# Shaping a minibinder against hypoxanthine phosphoribosyltransferase

The target is hypoxanthine phosphoribosyltransferase from Nitrospirota, an enzyme of purine salvage.

Target sequence: MERIFGRPIVTQEQMRTRIRELGRQIASDYAGKDLVLVGVLKGAYAFYADLARAIRIPMRVEFIVVTSYGAGKKSSGKVKLVSDLTEPIAGKDVLLVEDIVDSGLTVQYLMKTLSRRKPRSLKVCTLLSKPDRRTVEVDLEYVGFKIPNKFVVGYGLDYRQEYRNLPYLAALDQGDEQEQESA

Starting minibinder, 71 residues long: MTNDERFDAAIDVVDEYAEKYGLSKEEADELFIVAFNFLVEKIKSGEVAGMSKEELKELLRKRVEEYLASR

The two are predicted to dock like this:
């Protein structure tokens, strides 16, 4: 990027450093286990890609698509499963990968939905956490960065489907009250 | 009750009705979405504060029956 968009809060270099650290922690914790890394699309795509390459142990790639806005409607506040996993997870060690957790509703939905499928373990990794915006309690095993209640774009996170391709994270002065998870 | 326990209660109710009505996996998943979204509304309103597990399950059963009857 030749120009800085918005108010940068996490640089590309800070992102690379933290993702390498998370990848090492996950590789250590999951060594010898049957890891399935599940990316929650669309927002997590960039983080997922970089994190997966930083996890230097055998693992399986999976994706799930969830929306909190309902079909064809923004800001509904309702969770809907749009696309499911392709393979069974019974007996597997599952790690969900999110771009951001603010209310915790998407994570809570996915944790309960997937736990019924009897994985051996089920945990969450998120790039960003907004702990001040929680509606429900969530266990986040791996957290990249805790951030204040600011609307953030870049690195997969969008505003009206734009800015996902910024190589850094930037805060915007609008949408501070808007939920970002499952965007 | 914690919210984690409340969502477990929603799973229990969905499993109860999936068996009772012979629901497919897809139908049970849809039913859980309905129960989940309803429970989130009740958590936000504070209506579930102080409810016992059985009181919560009965509330969820009413919502689930209403959904099944109207679909």
């Amino acid at each position: 990027m030749e120009r800085i968009f918005g108010r940068p809060i996490v640089t590309q270099e800070q992102m690379r450093t933290r993702i390498r650290e998370l990848g090492r922690q996950i590789a250590s914790d999951y060594a010898g286990k049957d890891l399935v890394l599940v990316g929650v699309l669309k927002g997590a795509y960039a983080f997922y890609a970089d994190l997966a390459r930083a996890i230097r142990i055998p693992m399986r790639v999976e994706f799930i698509v969830v929306t909190s806005y309902g079909a064809g409607k923004k800001s509904s506040g309702k969770v809907k499963l749009v696309s499911d996993l392709t393979e069974p997870i019974a007996g597997k060690d599952v790690l969900l990968v999110e771009d951001i957790v603010d209310s915790g509703l998407t994570v809570q939905y996915l944790m309960k939905t997937l736990s019924r499928r009897k994985p051996r373990s089920l945990k969450v990794c998120t790039l960003l956490s907004k702990p001040d915006r929680r509606t429900v309690e969530v266990d986040l095993e791996y957290v990249g960065f805790k951030i204040p209640n600011k609307f953030v774009v870049g690195y997969g996170l969008d505003y009206r489907q734009e800015y996902r391709n910024l190589p850094y994270l930037a805060a915007l002065d609008q949408g501070d009250e808007q939920e970002q998870e499952s965007a | 009750m914690t919210n984690d326990e409340r969502f477990d209660a929603a799973i229990d109710v969905v499993d109860e009705y999936a068996e009772k009505y012979g629901l497919s996996k897809e139908e049970a998943d849809e039913l859980f979405i309905v129960a989940f979204n309803f429970l989130v509304e009740k958590i936000k309103s504070g209506e579930v504060a102080g409810m016992s597990k059985e009181e919560l399950k009965e509330l969820l059963r009413k919502r689930v029956e209403e959904y099944l009857a109207s679909r």

The site centers on a target helix that presents L105, Q108, Y109 and T113 alongside the positively charged K112, R116 and R117. On one side lies a stretch of strand and loop from K78 to D84, and on the other a loop carrying T135, V136 and E137.

The starting binder meets this surface with two helices. On helix 1, D4, D8 and D15 form salt bridges with the target's K112 or R116, with F7 and I11 packed between them. On helix 2, D29 pairs with target R116, while F32, I33 and F36 gather around target Y109. Farther along, binder N37 hydrogen-bonds to the backbone of target V79, and binder V40 rests against target L105.

All structures and outcomes here are a model's predictions, plausible but untested by experiment.

## The edge beside target K78

The first variant, E41V, ranks worse than the starting design. Binder E41, on helix 2, only grazes target K78. With valine there, the binder cannot be placed reliably, so there are no new contacts to inspect. Glutamate may offer a loose attraction to the lysine, or simply suit an exposed position better than a hydrophobic side chain does.

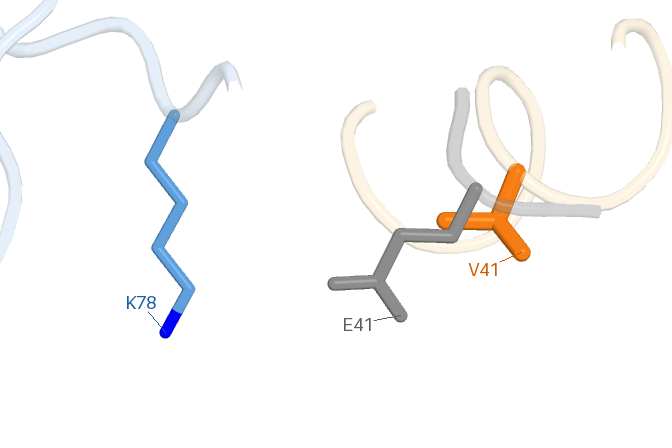
E41V near target K78, with the old side chain in gray, the new one in orange and the target's residues in blue. These views use one predicted model apiece and draw its polar contacts as dashes; the description keeps to bonds found in a majority of the models.

## Hydrophobic contacts along the target helix

I11D+F32M is predicted to bind far worse than the starting design. Binder I11 lies against the long side chains of target K112 and R116, and binder F32 against Y109 and K112. The variant yields no trustworthy model of the complex.

Aspartate might seem a natural partner for lysine and arginine, but their hydrocarbon stems also make a surface for nonpolar packing. Losing that packing could be costly, as could trading an aromatic ring for flexible methionine. This variant cannot separate the two effects.

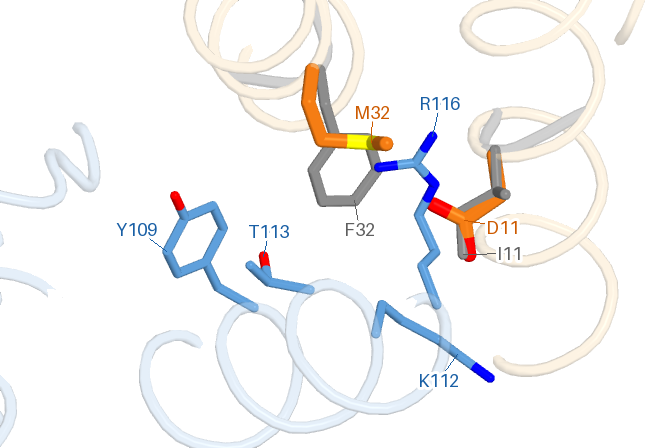
I11D+F32M laid onto the earlier design's pose, beside target Y109, K112, T113 and R116.

I11V, made alone, is predicted to be helpful. Valine keeps the contacts that isoleucine makes with target K112 and R116, remaining branched and nonpolar with one carbon fewer. It may fit the space more comfortably, though the unchanged contacts do not explain the gain. This variant becomes the best design so far, and I11V is carried forward.

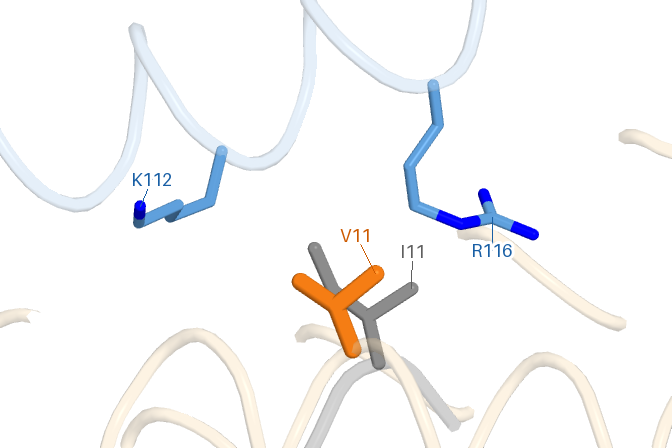
I11V with target K112 and R116.

On helix 2, V40L ranks worse than the best design so far. Both valine and leucine sit against target L105, but in the variant binder F7 loses its contact with target V136. One reading is that the longer side chain nudges the binder enough to disturb packing on the other helix. V40 stays.

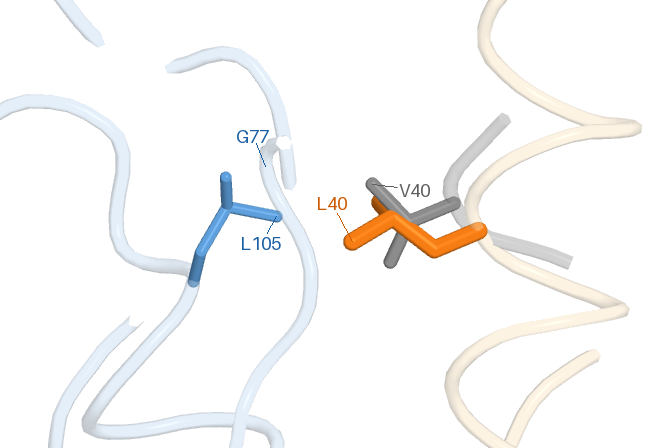
V40L with target G77 and L105.

## Helix 2, from target V79 to R117

With I33S, the design is predicted to bind far more tightly. Binder I33 leans on target Y109. Serine keeps that contact and adds a hydrogen bond to the backbone of target V79. Elsewhere, binder K25 gains a salt bridge with target D84, and binder N3 loses a hydrogen bond to the backbone of target T135.

A small hydroxyl-bearing side chain probably suits this spot because it can approach the target's main chain and satisfy a polar group, which isoleucine cannot do. I33S joins I11V in the best design so far.

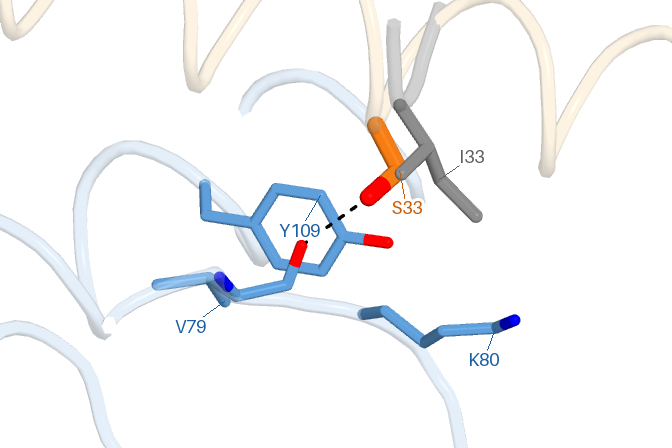
I33S with target V79, K80 and Y109.

One helical turn away, D29S is predicted to be harmful. Binder D29 touches target L81 and forms salt bridges with R116 and R117, although it also sits near the negative charge of target D84. Serine gives up the bridges and only brushes L81 and Y109.

The neighbors shift too. Binder S33 trades its V79 hydrogen bond and its Y109 packing for a hydrogen bond to Y109, and binder F32 loses touch with target T113. Pairing with the arginines appears to outweigh any repulsion from D84, and D29 is retained.

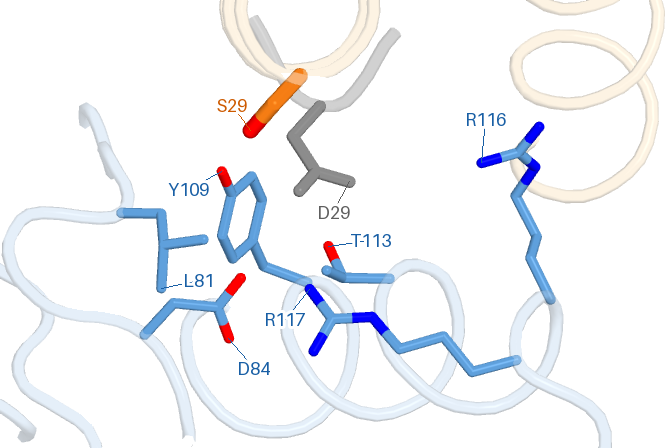
D29S among target L81, D84, Y109, T113, R116 and R117.

K25Q+A28G is superior by the score. Binder K25 has a salt bridge with target D84 but lies close to the like charge of R117. Neutral glutamine loses the bridge and settles against R117. At binder position 28, alanine and glycine alike make only glancing contact with target R116. In addition, binder N3 gains a backbone hydrogen bond with target E137, and binder F36 reaches target L105.

Relief of charge repulsion is a plausible cause, but neither change is tested alone, so the credit belongs to the pair. Both are carried forward with I11V and I33S.

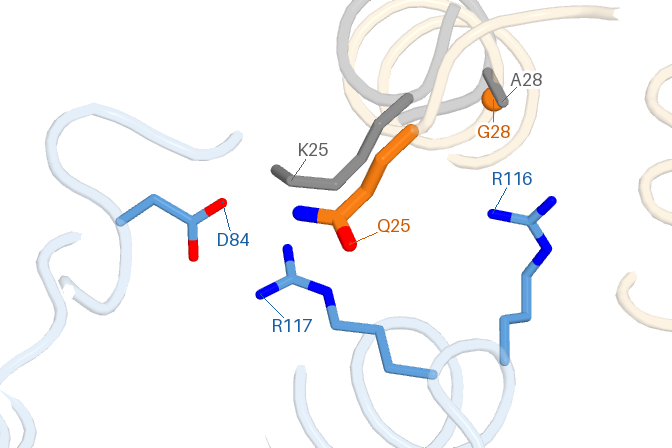
K25Q+A28G with target D84, R116 and R117.

## Around target K112 and R116

D4S+F32I ranks far worse than the best design so far. Serine at binder position 4 gives up the salt bridge with target K112 and merely skims Q108, V136 and E137. Binder F32 spans target Y109, K112 and T113, whereas isoleucine contacts Y109 and R116.

The rearrangement spreads. Binder F7 moves from target K112 to L105, binder F36 picks up K112, and binder V11 loses R116. Binder N3 swaps its backbone hydrogen bond with target E137 for a bond to the T135 backbone. Disrupted packing and charge pairing around K112 may explain the drop, with either change or both responsible. Neither is kept.

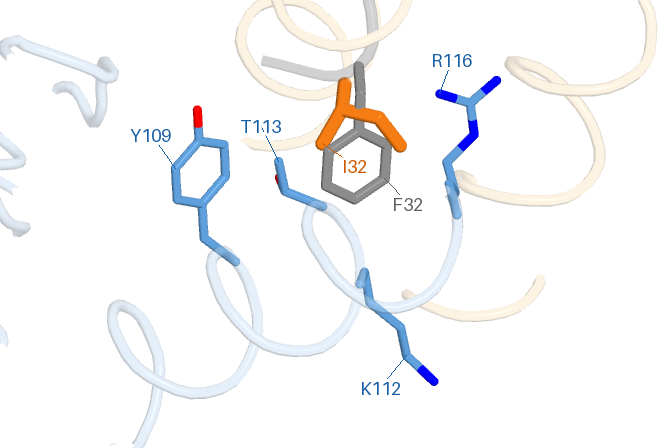
F32I with target Y109, K112, T113 and R116.

On helix 1, V14M is predicted to bind more weakly. Binder V14 hardly reaches target R116, and methionine makes fuller contact with it. However, binder D29 loses its salt bridge to that same arginine, binder F32 loses target T113, and binder N3 loses its backbone hydrogen bond with target E137. The new contact seems to come at the expense of more useful ones.

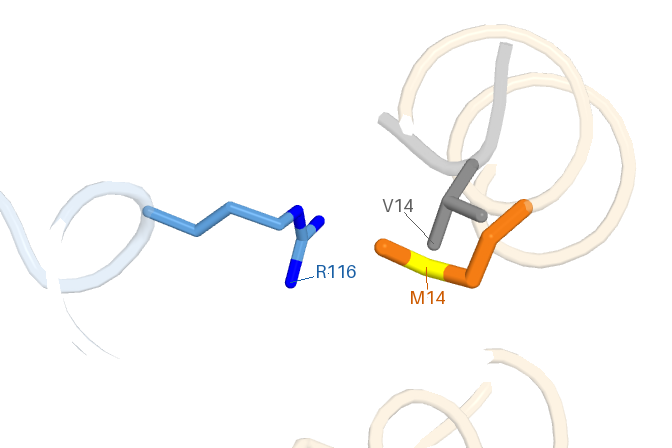
V14M beside target R116.

D29I is predicted to be very harmful. It replaces the binder aspartate that pairs with target R116 and R117, and no dependable binding geometry emerges. Isoleucine could in principle pack against target L81, but it offers the arginines no countercharge. As with D29S, the missing carboxylate is a likely cause.

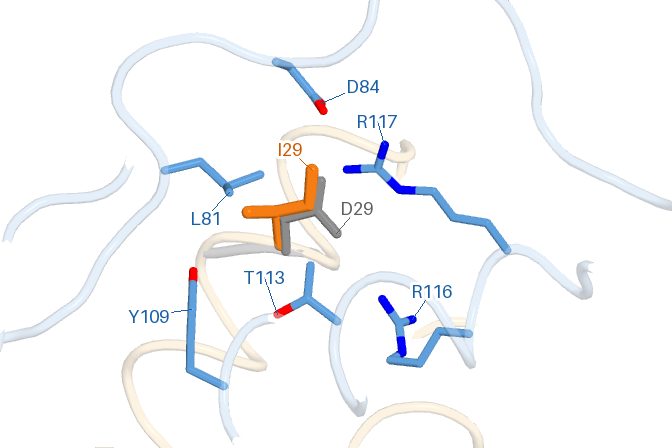
D29I laid onto the earlier design's pose, among target L81, D84, Y109, T113, R116 and R117.

V14T is predicted to be harmless, ranking about level with the best design so far. Threonine, close to valine in size and shape, makes fuller contact with target R116 while the salt bridge from binder D29 survives. The backbone hydrogen bond between binder N3 and target E137 disappears here too, which suggests that this loss alone does not account for the V14M result. With no clear gain, V14 stays.

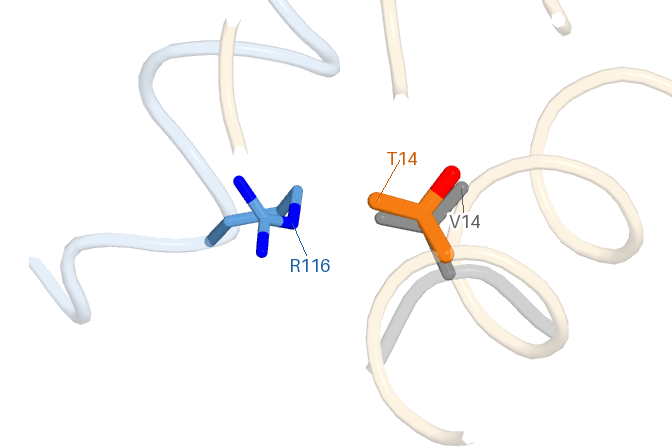
V14T beside target R116.

A18S leaves the ranking about the same. Binder A18, on helix 1, is at the limit of contact with target R116, and serine forms a hydrogen bond to it. Binder K44 also comes to rest against target T135. A hydrogen bond at the rim of an interface may do little more than replace one with water, which could explain the lack of benefit. The change is not carried forward.

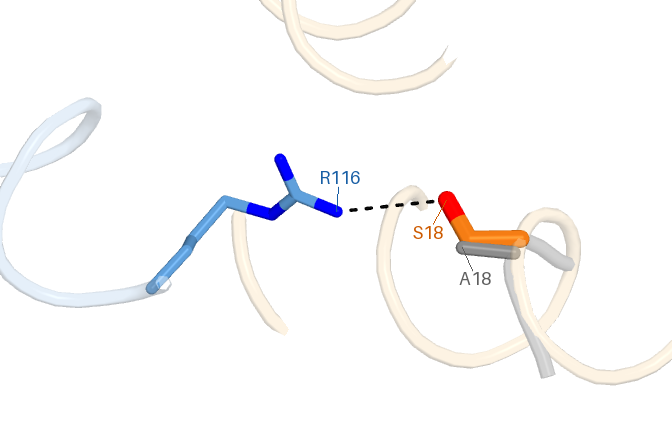
A18S beside target R116.

F32P is far inferior by the score. It removes the binder ring that covers target Y109, K112 and T113, and the variant's position on the target is uncertain. Proline also lacks the backbone amide hydrogen that a helix relies on, so it may distort helix 2. Every variant that replaces F32 ranks far worse, which hints that the ring matters, although the methionine and isoleucine variants each carry a second change.

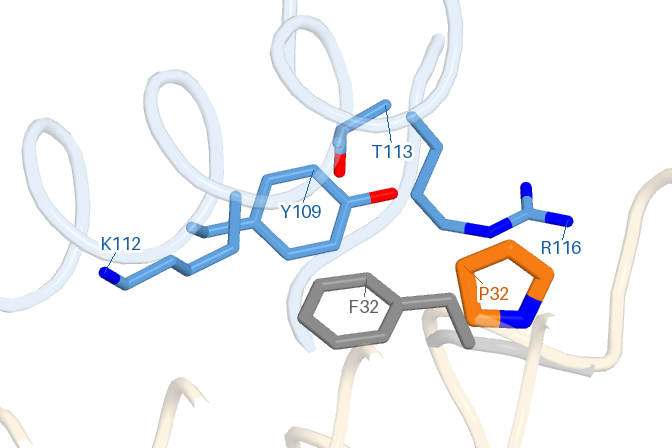
F32P laid onto the earlier design's pose, beside target Y109, K112, T113 and R116.

V14L is predicted to bind worse than the best design so far. Leucine presses against target R116 where valine only grazes it, and the same contacts vanish as with methionine, including binder D29 with target R116 and binder F32 with target T113. New hydrogen bonds from binder N3 to the target's T135 backbone and from binder D4 to target Q108 evidently do not compensate. Together, the variants at position 14 suggest a size limit, with threonine fitting and longer side chains disturbing the arginine.

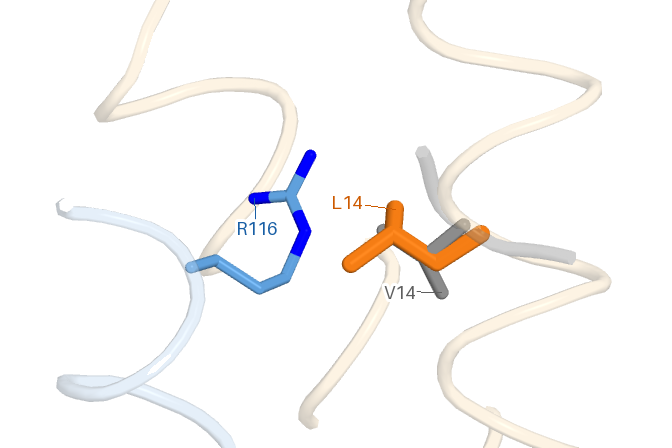
V14L beside target R116.

D29Y ranks far worse. The binder loses the charge that pairs with target R116 and R117, and the model finds no convincing placement for it. Tyrosine can stack against arginine, but it is neutral and much bulkier than aspartate. Small polar, branched and aromatic replacements all rank below D29, pointing to a need for negative charge, perhaps with an added penalty for bulk.

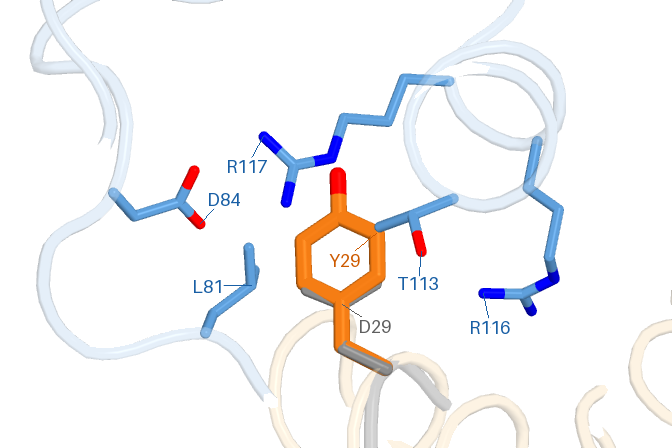
D29Y laid onto the earlier design's pose, among target L81, D84, T113, R116 and R117.

## Between target Q108 and V136

F7N is predicted to bind about as well as the best design so far. Binder F7 nestles against target Q108, K112 and V136. Asparagine keeps the K112 contact and hydrogen-bonds to Q108.

Nearby, binder T2 meets target E137, binder N3 bonds to the target's T135 backbone, and binder D4 bonds to Q108. Farther off, binder V40 loses target L105. The new contacts may roughly offset the lost hydrophobic packing. F7 remains in place.

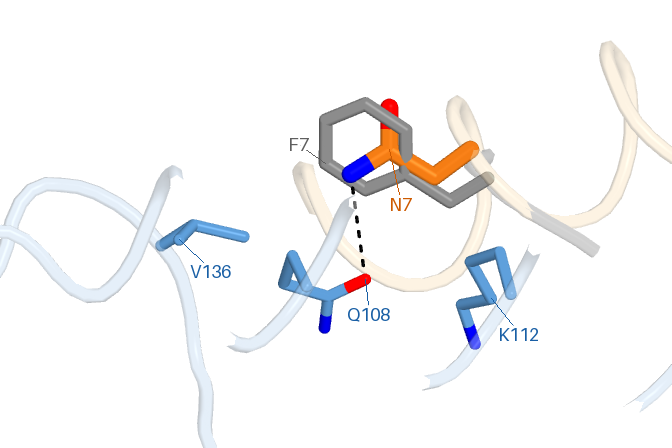
F7N with target Q108, K112 and V136.

## The whole interface

The best design overall carries I11V+K25Q+A28G+I33S. It ranks far better than the starting design, and its interface is predicted with confidence.

Final sequence: MTNDERFDAAVDVVDEYAEKYGLSQEEGDELFSVAFNFLVEKIKSGEVAGMSKEELKELLRKRVEEYLASR

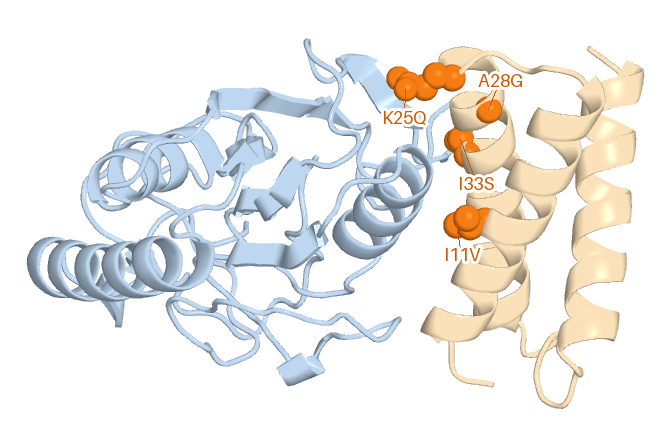
The final complex, with the target in pale blue, the binder in pale orange and the side chains that differ from the start as orange spheres.

The predictions favor a binder that answers the target's basic helix with both acidic and nonpolar side chains. The best-supported case is binder D29, paired with target R116 and R117. Binder D4, D8 and D15 add salt bridges, though none is tested alone. Among these charges, the favored packing comes from valine at binder positions 11 and 40 and, with less direct evidence, phenylalanine at 32. Binder F36 and N37 also sit in the modelled interface but are never varied.

At binder position 33, the predictions strongly favor serine, small and able to hydrogen-bond to the target's V79 backbone, over isoleucine. They also favor glutamine at 25 and glycine at 28 as a pair. Position 7 tolerates asparagine, 14 threonine and 18 serine, without clear gain.

The changes to avoid, by these predictions, are a neutral side chain at 29, proline at 32, longer side chains at 14 or 40, and valine in place of the glutamate at 41. Around target R116 especially, preserving the existing salt bridges appears to matter more than adding contacts.